# Shaping a nanobody interface, swap by swap

## The starting interface

The starting design is a nanobody modelled against a large polyvalent protein associated domain-containing protein, possibly just one domain of it.

Target: MFKIKEITLTRLEGRVGSDCFEPVTVTTFDEAKHILRNWGLTAPEFGYDKVRVEITFEDGFVYMDRYDLKRNDDGDLRKHIWEVCLINSGQLKPEYLTDEEYEDYLKNIRCKDWRRFLDRYEI

Starting binder: QVQLQESGGGLVQAGGSLRLSCAASGSITSDATWGWYRQAPGKQREFVAISHGDFAAYAGSVKGRFTISRDNAKNTVYLQMNSLEPEDTAVYYCNVLDLNKAYWGQGTQVTVSA

Computed backbone of the complex, before any changes:
Amino acid sequence: MFKIKEITLTRLEGRVGSDCFEPVTVTTFDEAKHILRNWGLTAPEFGYDKVRVEITFEDGFVYMDRYDLKRNDDGDLRKHIWEVCLINSGQLKPEYLTDEEYEDYLKNIRCKDWRRFLDRYEI
Amino acid sequence: QVQLQESGGGLVQAGGSLRLSCAASGSITSDATWGWYRQAPGKQREFVAISHGDFAAYAGSVKGRFTISRDNAKNTVYLQMNSLEPEDTAVYYCNVLDLNKAYWGQGTQVTVSA
């Protein structure tokens, strides 16, 4: 399994055409958790509730995701990534989708290597 | 109830230094997360620095110039600001997240002249 080299968190302005805030780079999910929980405190007031997540692994692979500060108030980025991977690999149906909606979702996703991602990288 | 008071702001020439303090009145646990944000006129409040235990992190624009530190015995967080630039001009706010509750200070003005 490849280990995490760095995690870069970029808080996005929530508006069309707006750019991002200066990124913050950490090396562990626990460090990221403290940042994401802190940023979540300002999401209700400021409206900047989306975070671009870039995780660089030892082999140079970069995982990219988005984290919603309003919907995930615990800062647990690791749990969020696991859920995304399990949903996209067909192993976890989200509660908000019907079986038919989930089958359609799985047909339309571009990448089918999500299970292999969890096997290859230390998440 | 916890109240936060920032101090140490003022007017400083570009290239200069300031040290901000934020003292908490009331109980703050050793597991609290302390932070600094800033807001320039006409801009949105932005993250500056965070401290939790031995961990610290900074916005890219201040990394290498600013240092966050804490004195848990005094319930105080500090922001040492070196190599100040006019773009650092803002009201600086401290915050604390402790026991899933957030507290904010009233802010202290920092003005950096060219």

Numbering runs sequentially along each chain, without an antibody numbering scheme. Every structure and outcome here is a computed prediction, not a laboratory measurement.

The binder sits across a helical stretch of the target. In its second binding loop, CDR2, Ile50, His52, Phe55 and Ala57 gather around target His34 and Ile35. In its CDR3, Leu97, Asn100 and Ala102 cover target Arg37 and Leu41. Binder Tyr37 and Asn95 both hydrogen-bond to target Asn38, and the framework extends the contact to target Val24, Trp39, Thr42, Phe46 and Tyr48.

Each trial swaps binder residues and is compared with the baseline, the best design so far.

## CDR3 beside target Arg37 and Leu41

What does N100V+A102V do? The variant is predicted to bind much more weakly. Binder Asn100 hydrogen-bonds to target Arg37 and binder Ala102 rests against target Leu41, but with two valines the nanobody cannot be placed reliably. Valine's side chain cannot hydrogen-bond and is bulkier than alanine's, though this trial cannot separate the swaps.

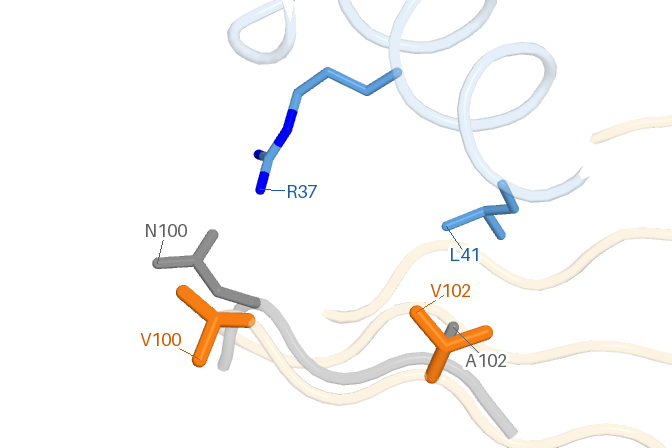
N100V+A102V near target Arg37 and Leu41, with old side chains gray, new ones orange and target residues blue. These views use one predicted model apiece and draw its polar contacts as dashes; the description keeps to bonds found in a majority of the models.

How does A102D fare? It is predicted to bind far more weakly, with no dependable pose. A carboxylate replaces the methyl group touching target Leu41, and burying a charge beside that nonpolar side chain is probably costly.

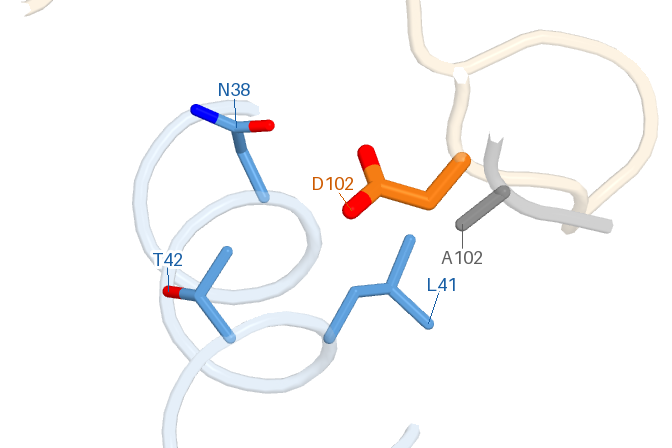
A102D with target Asn38, Leu41 and Thr42.

What happens with N100G? Predicted binding is about the same, and the baseline stays. Glycine gives up the hydrogen bond to target Arg37 and makes no lasting contact of its own. That bond apparently adds little, perhaps because water serves the arginine equally well.

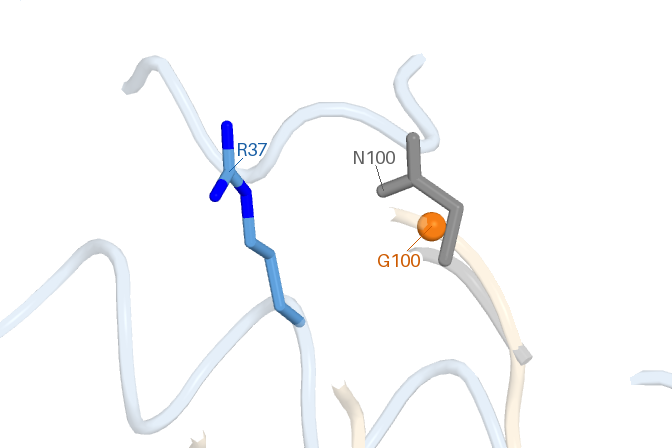
N100G beside target Arg37.

## CDR2 over target His34 and Ile35

What follows from I50T+H52Y? The pair is predicted to bind much more weakly. In the baseline, binder Ile50 lies against target His34, Ile35 and Asn38, while binder His52 touches and hydrogen-bonds to that same histidine. The variant has no reliable placement. Threonine may supply too little nonpolar surface, or tyrosine may be too long for the site.

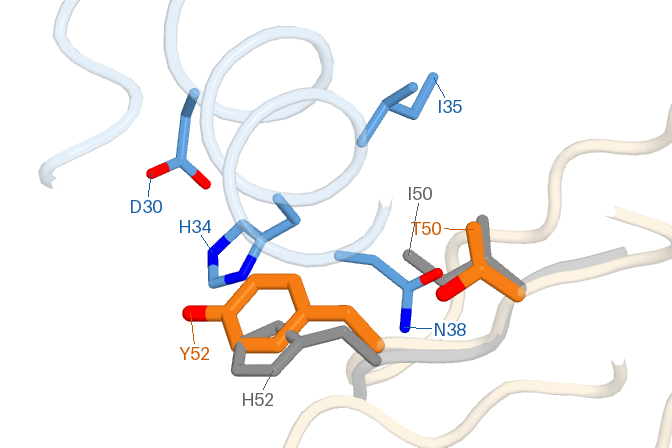
I50T+H52Y with target Asp30, His34, Ile35 and Asn38.

How about F55Y+Y58K? Modelled binding is far weaker, and the pose becomes uncertain. Binder Phe55 nestles among target Val26, Glu31, His34 and Ile35, whereas binder Tyr58 only grazes target Val24. Burying a new hydroxyl at position 55 is a plausible cost, but the lysine could also be responsible.

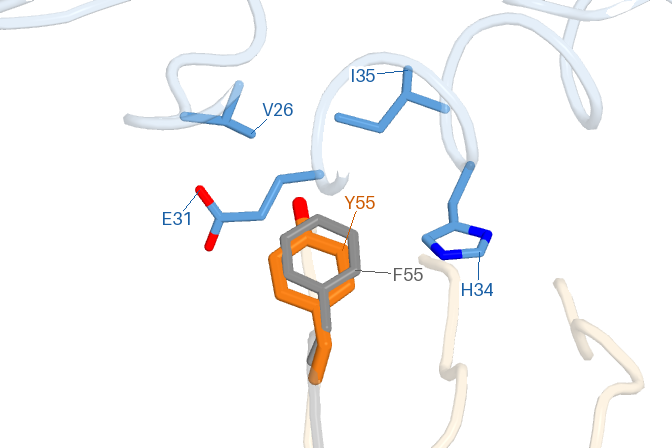
F55Y among target Val26, Glu31, His34 and Ile35.

## Around target Asn38 and its flanks

What is the effect of L97V? This variant is predicted to bind more tightly and becomes the baseline. Leucine contacts target Arg37 and Leu41; valine keeps Leu41 and trades Arg37 for Asn38. Binder Tyr37 gains a hydrogen bond to target Thr42 while losing its packing against target Asn38. Binder Gln44 reaches target Phe21, and binder Ala102 parts from target Leu41. The shorter side chain may let the nanobody settle more comfortably against the helix.

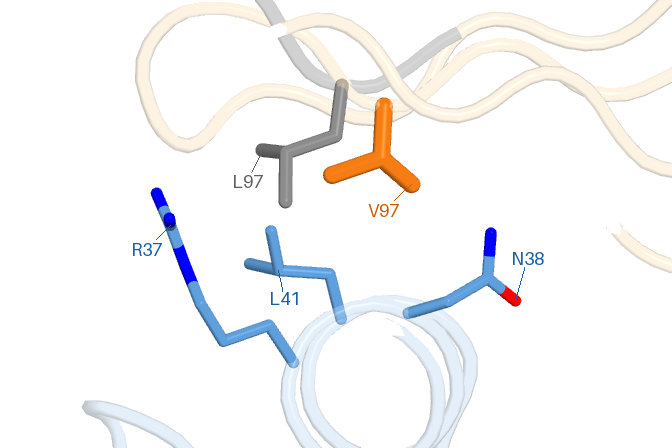
L97V with target Arg37, Asn38 and Leu41.

With Val97 in place, what does N95D+N100I do? It is predicted to bind much more weakly, and no trustworthy pose emerges. The swaps replace binder asparagines that hydrogen-bond to target Asn38 and Arg37, respectively. Aspartate adds charge and lacks asparagine's donor group, which may matter at this central site, although the isoleucine cannot be ruled out.

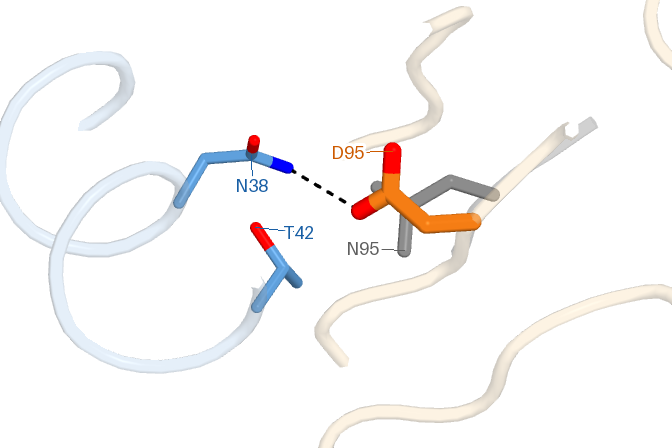
N95D beside target Asn38 and Thr42.

Where does Y58R+N100L lead? The design is predicted to bind more weakly. Binder Arg58 brushes target Pro23 and Val24 just as tyrosine does. Binder Leu100 exchanges the bond to target Arg37 for a glancing contact with target Leu41, and binder Gln44 loses target Phe21. Since glycine is tolerated at position 100, the missing hydrogen bond alone is an unlikely explanation.

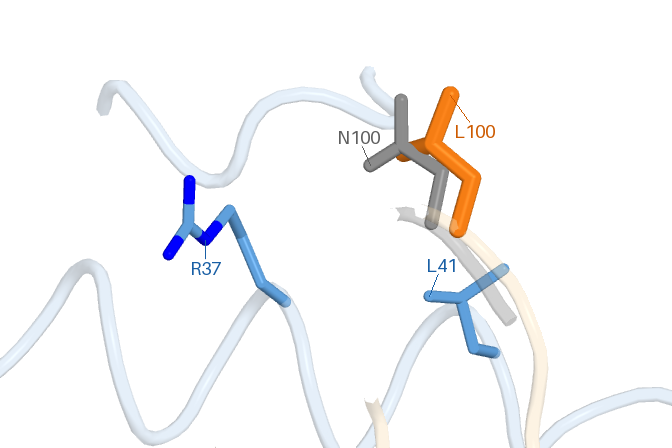
N100L with target Arg37 and Leu41.

How does T33H+N100M compare? It is predicted to bind more weakly, despite new contacts. Binder Thr33 hydrogen-bonds to target Asn38, whereas histidine there touches and bonds to target His34. Binder Met100 meets target Leu41 instead of Arg37. Elsewhere, binder Gln44 gains a hydrogen bond to target Glu13, and binder Ile50 loses target Ile35. The gains may not repay the central losses, but neither swap is isolated.

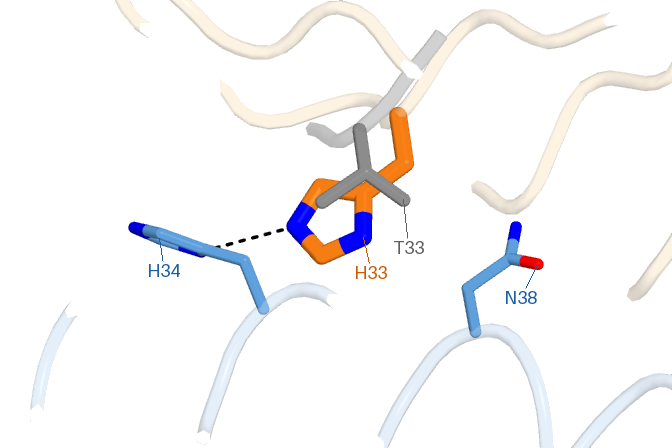
T33H near target His34 and Asn38.

## CDR2 between the helix and target Glu22 to Val24

What comes of A57W+A59G? Predicted binding is far weaker, with no well-defined pose. Binder Ala57 lightly touches target Val24, Val26 and Ile35, and binder Ala59 skims target Glu22, Pro23 and Val24. Tryptophan may overfill the gap, glycine may loosen the backbone, or both.

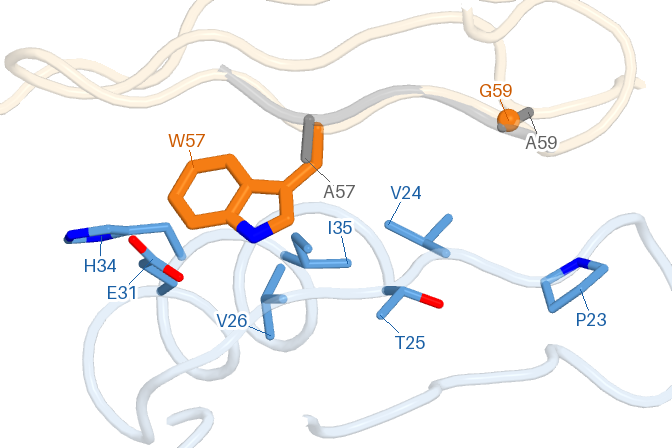
A57W+A59G laid onto the baseline's pose, with target Pro23, Val24, Thr25, Val26, Glu31, His34 and Ile35.

What about I50L+A59T? The pair is predicted to bind more tightly, and both swaps join Val97 in the baseline. Binder Leu50 keeps isoleucine's contacts with target Ile35 and Asn38 and adds His34. Binder Thr59 turns a faint contact into a hydrogen bond to the backbone of target Glu22, and binder Ala102 regains target Leu41. Leucine's different branching and threonine's hydroxyl could each contribute.

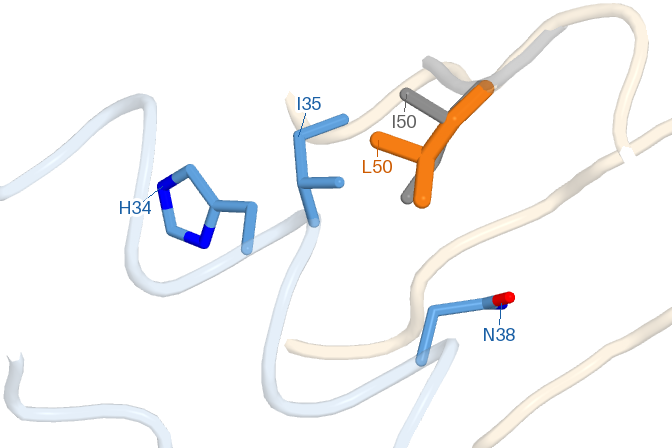
I50L against target His34, Ile35 and Asn38.

## Facing target His34 and Asn38

What does T33S change? Predicted binding is essentially unchanged, so threonine stays. Serine makes the same hydrogen bond to target Asn38, suggesting that threonine's extra methyl group does little here.

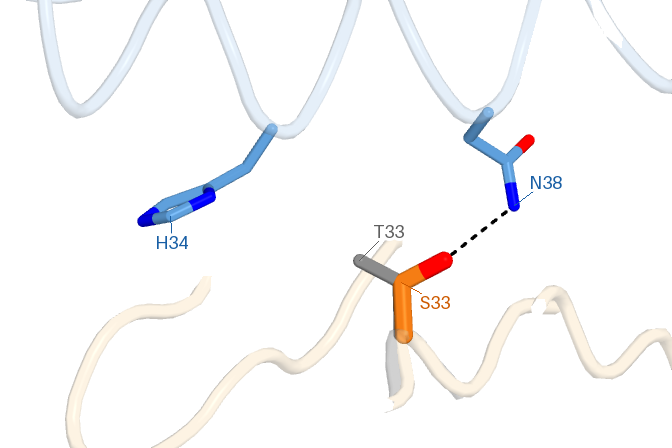
T33S with target His34 and Asn38.

How does the design respond to L50F? It is predicted to bind much more weakly. Phenylalanine still touches target His34, Ile35 and Asn38, but binder Phe55 loses target His34, and binder Thr59 loses its bond to target Glu22. The larger ring probably keeps its own contacts by pushing its neighbors away from theirs.

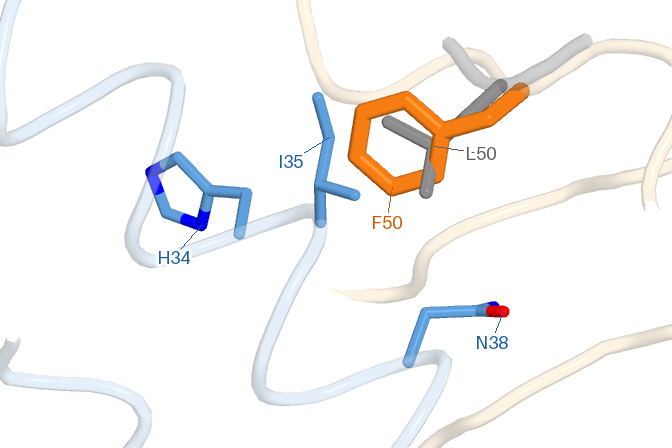
L50F with target His34, Ile35 and Asn38.

What results from T33S+L99K? It is predicted to bind about as tightly as the baseline and is not carried forward. Binder Ser33 preserves the bond to target Asn38. Neither leucine nor lysine at binder position 99 contacts the target consistently, which probably explains why the charge is tolerated.

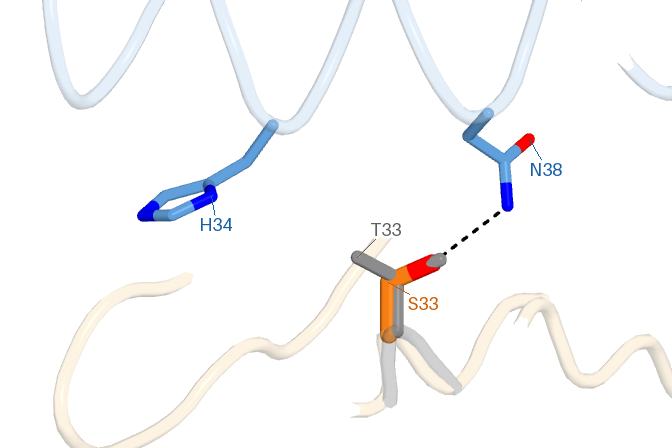
T33S beside target His34 and Asn38.

What does L50Y do? The variant is predicted to bind far more weakly. Leucine's fit against target His34, Ile35 and Asn38 gives way to an uncertain placement. Tyrosine probably crowds the site as phenylalanine seems to, and adds a hydroxyl that needs a partner.

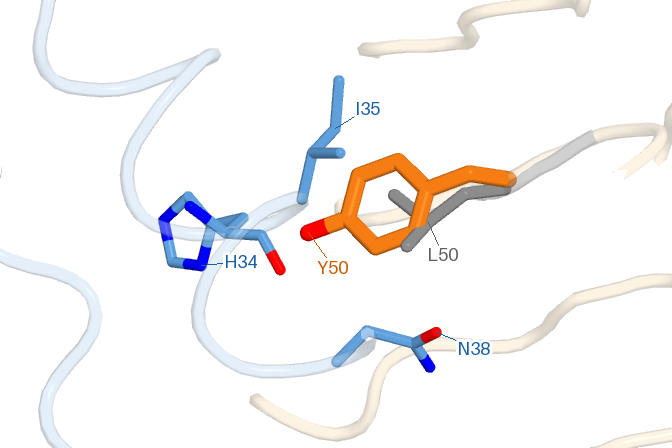
L50Y near target His34, Ile35 and Asn38.

How does L50S+T59N fare? It is predicted to bind much more weakly, without a reliable pose. Serine removes most of the nonpolar surface facing target His34, Ile35 and Asn38, and asparagine may not reproduce threonine's bond to the backbone of target Glu22. Either could explain the drop.

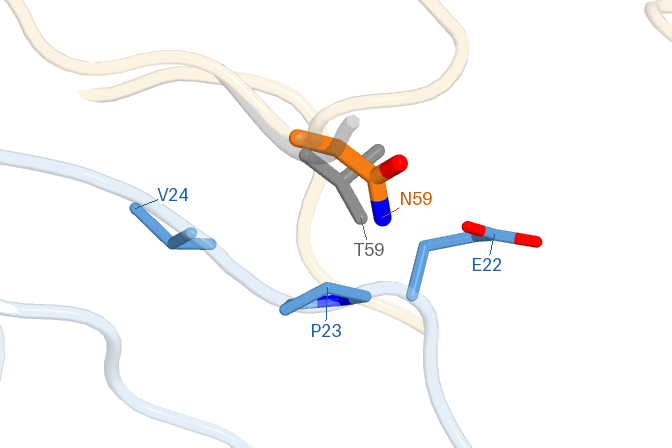
T59N with target Glu22, Pro23 and Val24.

## The whole interface

The best design carries I50L+A59T+L97V. It is predicted to bind much more tightly than the start, with moderate confidence in the modelled interface.

Final binder: QVQLQESGGGLVQAGGSLRLSCAASGSITSDATWGWYRQAPGKQREFVALSHGDFAAYTGSVKGRFTISRDNAKNTVYLQMNSLEPEDTAVYYCNVVDLNKAYWGQGTQVTVSA

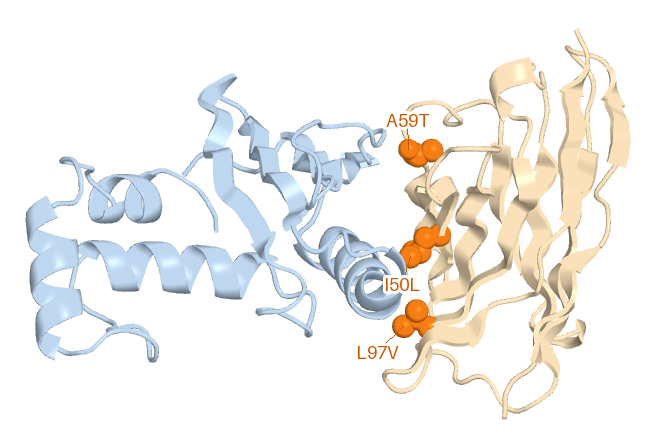
The final complex, with the target pale blue, the binder pale orange and the I50L+A59T+L97V side chains as orange spheres.

The predictions favor a binder that surrounds target Asn38 with neutral hydrogen-bonding partners: Tyr37, Asn95 and either threonine or serine at position 33. Beside these, they favor well-fitted aliphatic side chains, with binder Val97 against target Leu41 and binder Leu50 against target His34 and Ile35. Binder Thr59 adds a bond to the target backbone, though its benefit is seen only together with Leu50.

Binder His52, Phe55 and Ala57 complete the patch over the helix. Framework residues such as Phe47 and Trp104 widen the interface but are untested. Binder position 99 accepts lysine and position 100 accepts glycine, although every pair placing a larger nonpolar residue at 100 is predicted to bind more weakly.

The clearest things to avoid are aromatic rings at binder position 50 and aspartate at 102. Paired swaps also cast doubt, less directly, on small polar residues at 50, tyrosine at 52 or 55, bulk at 57 and negative charge at 95.